# Reading the interface between a minibinder and a DUF488 protein

The target is a DUF488 domain-containing protein from Acidobacteriota: MRGGRPQISVKRVYDKPARTDGARILVDRLWPRGLKKEQAQLDAWLRDVAPSNELRKWFHEQPEQWIGFRKRYLKELAEPEAAEALQELYTFAAQRRHMSLLFASKNVERNNATVLKDLLEGMRKPPTGTGPVKASARERKIRRMPRR

The starting design is a 74-residue minibinder: MEFYFDFDEFDDEDNEEDTLRISRSYLRAAEKIFELYKESGGNEMAYQGYLNFLANSDNFFRIMLKLKERRLAQ

Predicted structure:
Amino acid sequence: MRGGRPQISVKRVYDKPARTDGARILVDRLWPRGLKKEQAQLDAWLRDVAPSNELRKWFHEQPEQWIGFRKRYLKELAEPEAAEALQELYTFAAQRRHMSLLFASKNVERNNATVLKDLLEGMRKPPTGTGPVKASARERKIRRMPRR
Amino acid sequence: MEFYFDFDEFDDEDNEEDTLRISRSYLRAAEKIFELYKESGGNEMAYQGYLNFLANSDNFFRIMLKLKERRLAQ
């Protein structure tokens, strides 16, 4: 097994593939609309590590609810199938020099791939938010999701 | 840290039992990733994953305790 520290990047799956991407791992549950499989050049598609369709739709309808999304996503990642997929993602990261987490969302800073990058890299203090400070007060009005 | 969520984001639909289950699931994941760390001869990404899973487990456990405290105070 190789030593060293892998580099983790996040990238929209619609952006042109580059050799510097390293291992290309799609972390969305649904296949990206309008993308042909041969164009994606994926090394893996880890559907089980992605947010549920319910969580994806909920966050799409309420994109200001970033903190609520992270809470719910971290809860989903604890479920057996998701936790196993997350462990597989760590195994990829341990074996590769560079890996890119691919996602379809237009919100490049606040999405499932950026949550996974934080988990893989081991951030110890909160990332400084790039969003407005005032938005955090509004995020406390979180619309409930159905319980599983 | 952004993985650490405030207790005030937890509402009436969040309960102690589910939160404890989640905490325990992250602890089990930490134990599995620690085995990867050992098998890999000390891979740094695996060690960071171990620490992250432990931190998540601890955060959910602390939330579970606060949910219990709130319930008992009512």

The site is mostly helical. The binder's acidic N-terminal loop lies along a basic stretch containing target Arg70, Lys71 and Lys75. Its first helix runs past target Ala78 and Gln87, while its second meets target Leu86, Tyr90, Ala93 and Leu119.

All structures and binding effects here are computed predictions, not measurements. Each candidate is compared with the running best, initially the starting design. Residues belong to the binder unless identified as the target's.

## The N-terminal loop and the helix faces

The first candidate puts histidine in place of Phe3 and methionine in place of Asn52, and is predicted to bind more weakly. In the starting design, Phe3 in the loop rests against target Asp118 and Met123, while Asn52 in the second helix hydrogen-bonds to the backbone of target Leu119. Methionine lacks that hydrogen-bond donor, and histidine is more polar than phenylalanine. Either could matter, but the candidate cannot be placed reliably on the target.

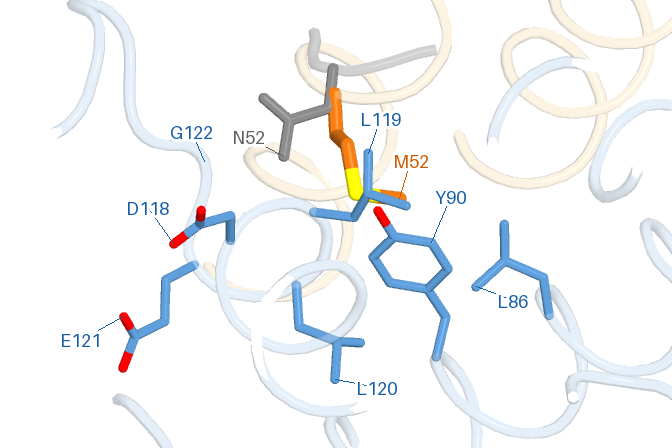
Methionine (orange) in place of Asn52 (gray), overlaid on the earlier pose, with target residues including Tyr90, Leu119 and Gly122 in blue. Here and below, any dashes link polar atoms that lie close in one sampled model; the description keeps to bonds found in a majority of the models.

With threonine in place of Glu2 and phenylalanine in place of Ser25, predicted affinity is about the same. Thr2 keeps the hydrogen bond to target Arg70, which uses the binder's backbone. In the first helix, Phe25 gives up serine's hydrogen bond to the backbone of target Ala78 and lies against target Leu77, Ala78 and Ala83 as the pose shifts. Added packing may offset the lost bond. Neither replacement is kept.

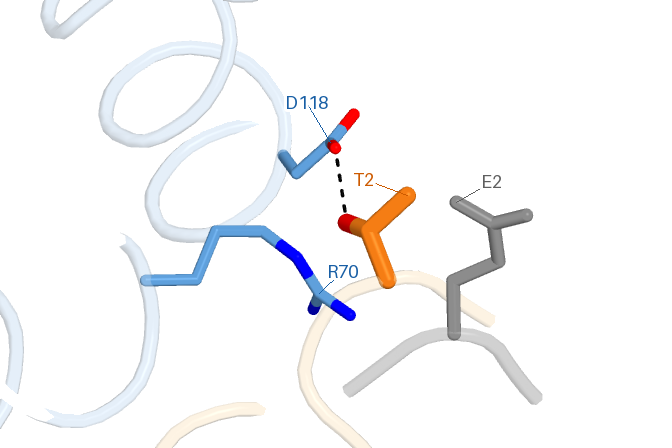
Threonine in place of Glu2 near target Arg70 and Asp118, with the old binder overlaid on the new pose.

Arginine in place of Gln48 is strongly disfavored by the calculation. This second-helix glutamine only grazes target Glu121, and the arginine candidate has no dependable modelled position. Arginine is longer and positively charged, but the contacts do not explain so large an effect.

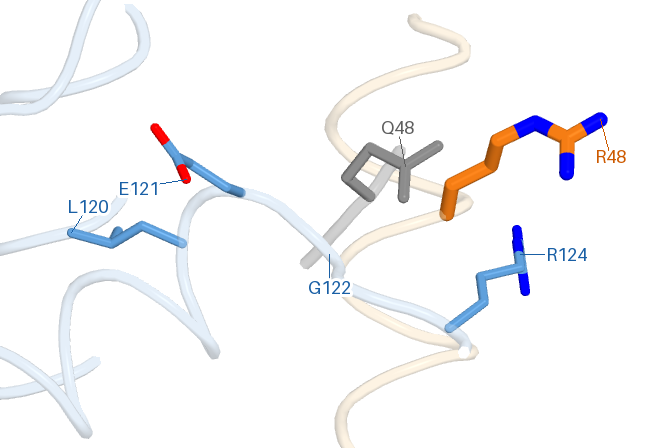
Arginine in place of Gln48, overlaid on the earlier pose near target Glu121, Gly122 and Arg124.

Tyrosine in place of Met1, together with leucine in place of Glu2, gives a much lower predicted affinity. At the loop's tip, Met1 brushes target Met123 and the backbone of Glu2 bonds to target Arg70. The replacements add a ring and remove a negative charge, but their contacts are uncertain and the cause remains open.

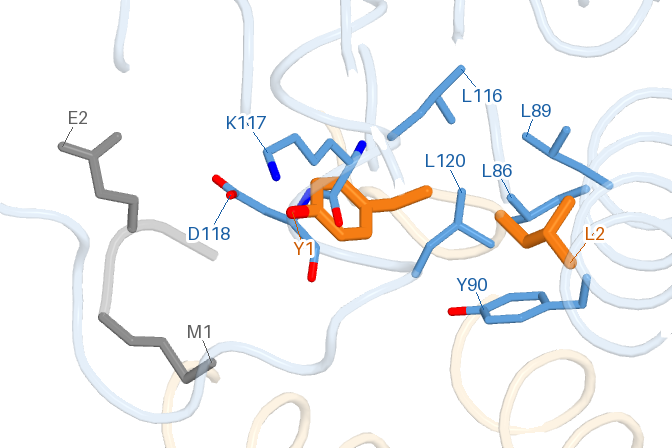
Tyrosine in place of Met1 and leucine in place of Glu2, overlaid on the earlier pose near target Leu116, Lys117 and Asp118.

The candidate with isoleucine in place of Glu9 and valine in place of Tyr26 is predicted to bind far more weakly. Glu9, in the loop, touches target Ile67 and bonds through its backbone to target Lys71. Tyr26, in the first helix, covers target Ala78 and hydrogen-bonds to the backbone of target Leu74. Valine has neither tyrosine's reach nor its hydroxyl, and isoleucine removes an acid beside a basic surface. With no trustworthy pose, both remain plausible causes.

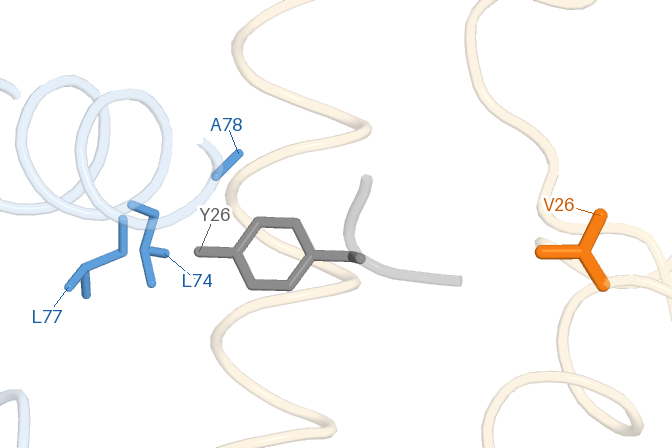
Valine in place of Tyr26, overlaid on the earlier pose beside target Leu74, Leu77 and Ala78.

## The target helix from Ala83 to Ala94

Methionine in place of Ala29 is predicted to bind far more tightly. The small first-helix alanine scarcely reaches target Gln87. Met29 lies against target Ala83 and makes a backbone hydrogen bond to target Gln87, while a shift in pose brings Leu36 onto target Tyr90. The long, flexible, nonpolar side chain probably fills space that alanine leaves empty. As the only replacement, it earns the credit, and this candidate becomes the running best.

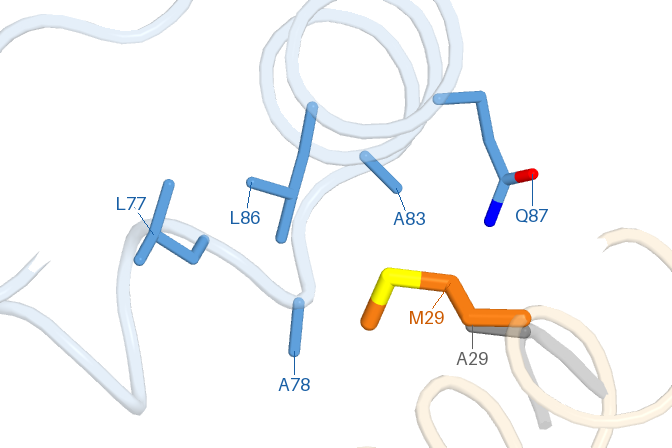
Methionine in place of Ala29 among target Ala78, Ala83, Leu86 and Gln87.

Tyrosine in place of Asp12 and valine in place of Phe53 leave predicted affinity essentially unchanged. Asp12 in the loop only skims target Lys141, and Tyr12 finds no lasting partner. In the second helix, Val53 retains the contact with target Tyr90 but no longer reaches target Leu86. The binder shifts, losing the Met29 hydrogen bond while Leu36 meets target Ala94 and Phe61 meets target Ile142. These changes may balance, and the running best stays.

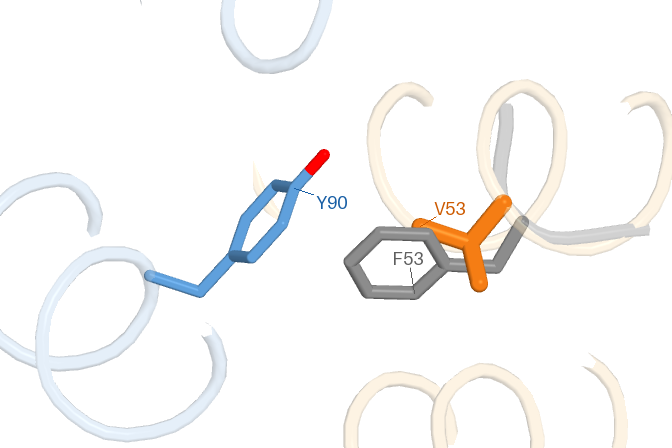
Valine in place of Phe53 beside target Tyr90, with the old binder overlaid on the new pose.

## The tip of the binder's loop

Aspartate in place of Glu2 with alanine in place of Phe3 is neither favored nor disfavored by the calculation. In the running best, Glu2 now pairs backbone to backbone with target Lys125, and Phe3 does so with target Met123 and Arg124. Those bonds disappear in the shifted candidate. Asp2 makes only glancing contacts, but Ala3 settles against target Asp118 and Gly122, suggesting that a ring is dispensable here. The pair is not carried forward.

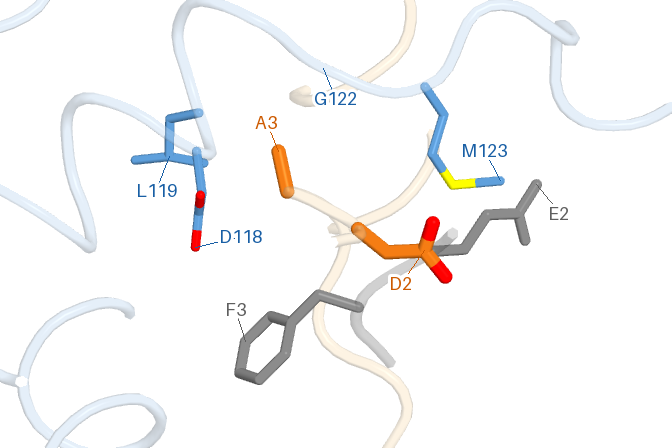
Aspartate in place of Glu2 and alanine in place of Phe3 near target Asp118, Gly122 and Met123, shown in the new pose.

With serine in place of Glu2 and arginine in place of Phe3, predicted affinity decreases sharply. The same backbone bonds vanish, and this time neither new residue holds a contact. The shifted binder also loses Glu9's bond to target Lys71 and Met45's packing against target Ala93. A charged side chain may be unable to settle where phenylalanine and alanine do, although serine could share the blame.

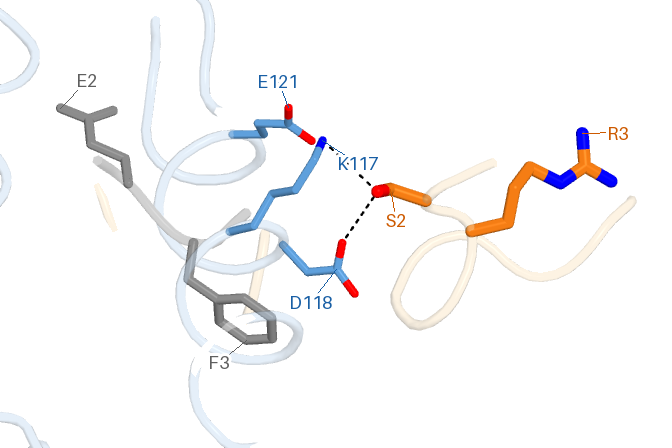
Serine in place of Glu2 and arginine in place of Phe3 near target Lys117, Asp118 and Glu121, shown in the new pose.

## Around target Tyr90 and Ala94

Serine in place of Ile33 and tyrosine in place of Ala46 are predicted to stabilize the complex. In the first helix, Ile33 leans on target Gln87 and Tyr90, whereas Ser33 just brushes the former. In the second, Ala46 has no consistent partner, whereas Tyr46 reaches target Thr91 and Ala94. The pose adjusts, bringing Phe7 onto target Leu74 and taking Leu36 off target Tyr90, among other changes. The broad ring may more than repay the packing lost with isoleucine, but neither replacement is tested alone. Both enter the running best.

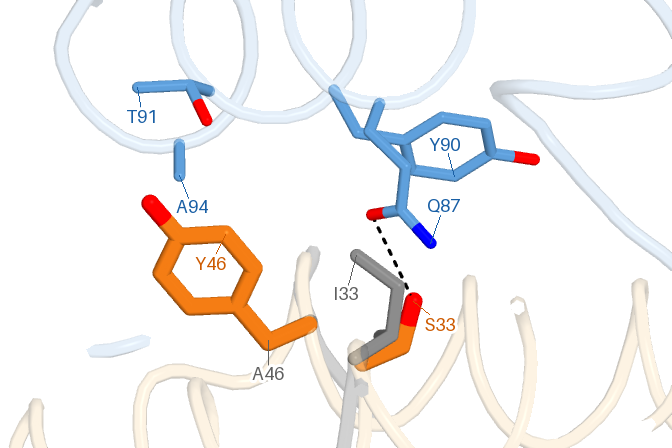
Serine in place of Ile33 and tyrosine in place of Ala46 along target Gln87, Tyr90, Thr91 and Ala94, shown in the new pose.

For tyrosine in place of Phe10 and arginine in place of Met45, predicted affinity is lower. Met45, early in the second helix, occupies a largely nonpolar patch formed by target Pro6, Tyr90, Ala93, Ala94 and Leu120. Arg45 keeps only target Pro6 and Ala94. In the loop, Tyr10 makes fuller contact with target Lys71 than phenylalanine does, but Phe7 loses packing and Glu13 loses its salt bridge to target Arg72. Charge on the nonpolar patch is a likely cost, and the loop changes may add to it.

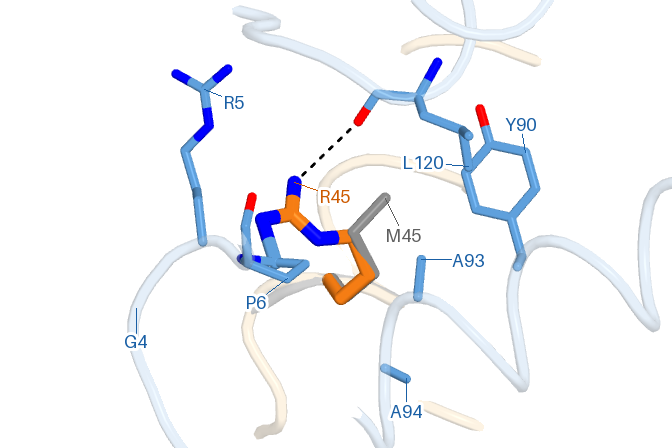
Arginine in place of Met45 among target Pro6, Tyr90, Ala93, Ala94 and Leu120.

Aspartate in place of Phe3 plus glutamate in place of Met45 is predicted to destabilize the complex. Phe3, now resting against target Arg70, Asp118 and Leu119, gives way to an acid that merely grazes target Lys125. Glu45 forms a salt bridge with target Arg5 but loses target Tyr90 and Leu120, just as arginine does. The new ion pair apparently cannot make up for the packing lost across both positions.

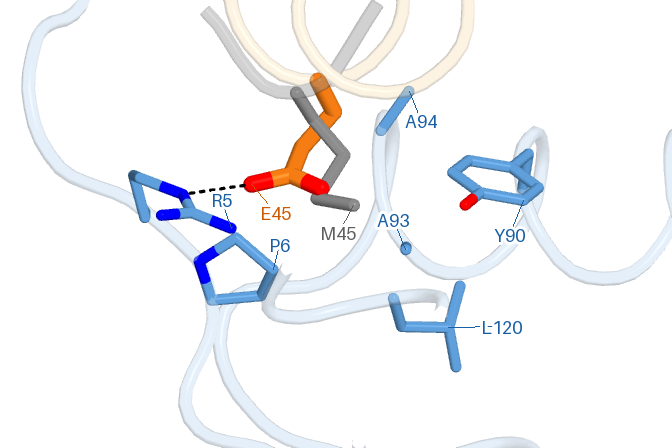
Glutamate in place of Met45 near target Arg5, Pro6, Tyr90 and Leu120.

## Beside target Leu119 and Ala78

With proline in place of Phe10 and threonine in place of Asn52, predicted affinity increases. Pro10, like phenylalanine, hardly meets target Lys71. Thr52 gives up asparagine's hydrogen bonds to target Tyr90 and the backbone of target Leu119 and Met123, and instead nestles against that leucine. As the pose shifts, Met1 reaches target Arg124, Phe3 meets target Gly122, and Tyr4 pairs backbones with target Met123, while contacts with target Gly131 and Pro132 are lost. Proline may restrain the loop, or compact threonine may fit better, but their effects cannot be separated. This becomes the running best.

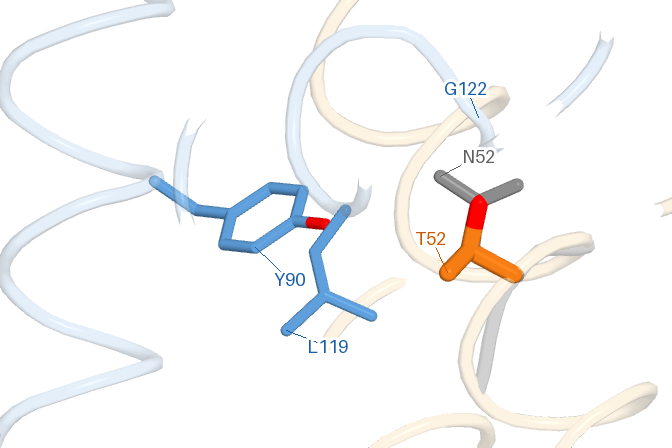
Threonine in place of Asn52 near target Tyr90, Leu119 and Gly122, with the old binder overlaid on the new pose.

Lysine in place of Gln48 is predicted to bind about as tightly as the running best, and is not kept. Gln48 now lies against target Gly122, whereas Lys48 approaches the like charge of target Arg5, and the recently gained contacts of Met1, Phe3 and Tyr4 disappear. These changes look costly and do not explain the even outcome. Positive charge alone also seems insufficient to explain the earlier arginine result, though that comes from a different background.

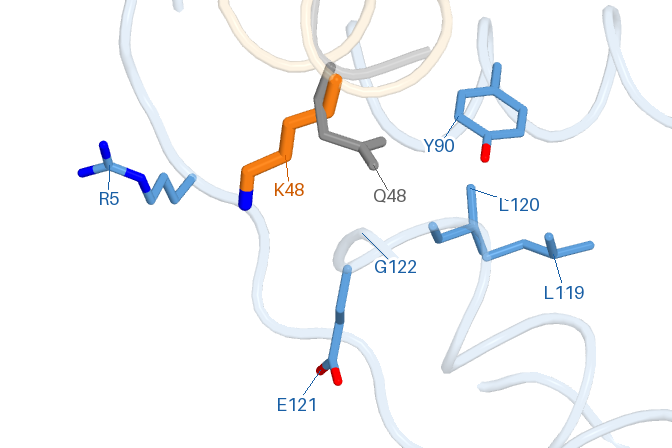
Lysine in place of Gln48 near target Arg5, Glu121 and Gly122.

Methionine in place of Gln48 makes little difference to predicted affinity. Met48 trades contact with target Gly122 for packing against target Arg5, and the shifted pose loses Tyr4's backbone bond. One modest contact appears to substitute for another, and glutamine stays.

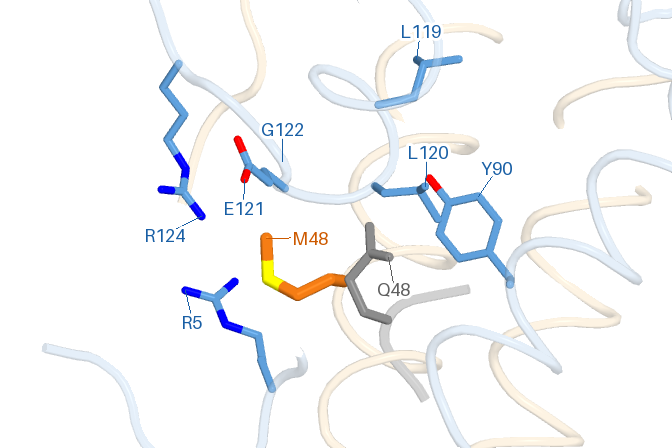
Methionine in place of Gln48 near target Arg5, Gly122 and Arg124.

Isoleucine in place of Ser25 is predicted to destabilize the complex greatly. The hydrogen bond to the backbone of target Ala78 is gone, and Ile25 touches target Leu77, Ala78 and Leu119 in a different pose. Neither bulk nor the lost bond is a sufficient explanation, since phenylalanine is tolerated here in an earlier paired candidate. Isoleucine's branching close to the backbone may fit poorly, or the intervening replacements may leave less room to adjust.

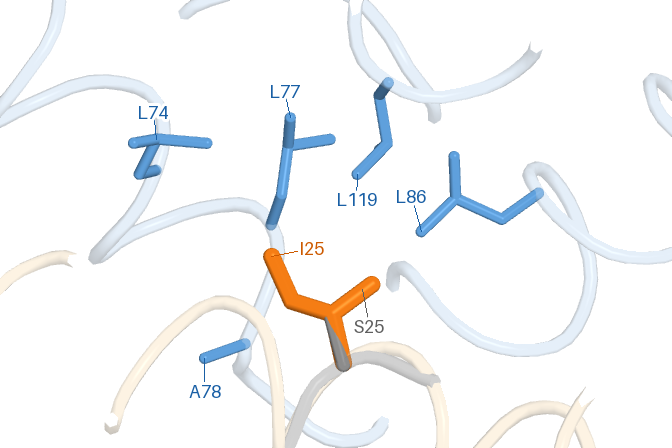
Isoleucine in place of Ser25 near target Leu77, Ala78 and Leu119, with the old binder overlaid on the new pose.

## The whole interface

The overall best carries Pro10, Met29, Ser33, Tyr46 and Thr52. Its interface is modelled with confidence, and it is predicted to bind far more tightly than the starting design.

Its sequence is: MEFYFDFDEPDDEDNEEDTLRISRSYLRMAEKSFELYKESGGNEMYYQGYLTFLANSDNFFRIMLKLKERRLAQ

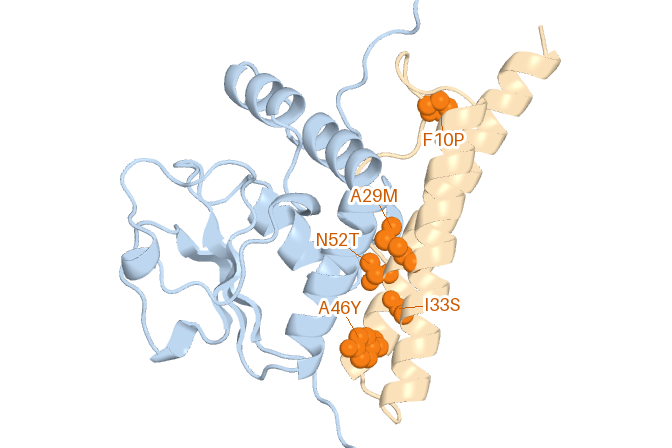
The final complex, with the target in pale blue, the binder in pale orange and side chains that differ from the start as orange spheres.

The predictions favor a binder that covers the target helix from Ala83 to Ala94 with nonpolar and aromatic side chains. Methionine at position 29 has the clearest support. Met45 fills the patch around target Tyr90 and Ala93, with Tyr46 and Phe53 alongside. Tyr46 with Ser33, and Pro10 with Thr52, are supported only as pairs.

Polar contacts complete the modelled interface. Asp6, Asp11, Glu13 and Asp14 form salt bridges along the target's basic stretch from Arg70 to Lys75, and Arg21 pairs with target Glu79. Ser25 and Tyr26 offer hydroxyls to the target backbone.

The calculation disfavors isoleucine at position 25 and arginine at 48, although glutamine, lysine and methionine all serve at the latter. With less certainty, because the replacements come in pairs, it favors keeping Tyr26 and avoiding charged side chains at positions 3 and 45.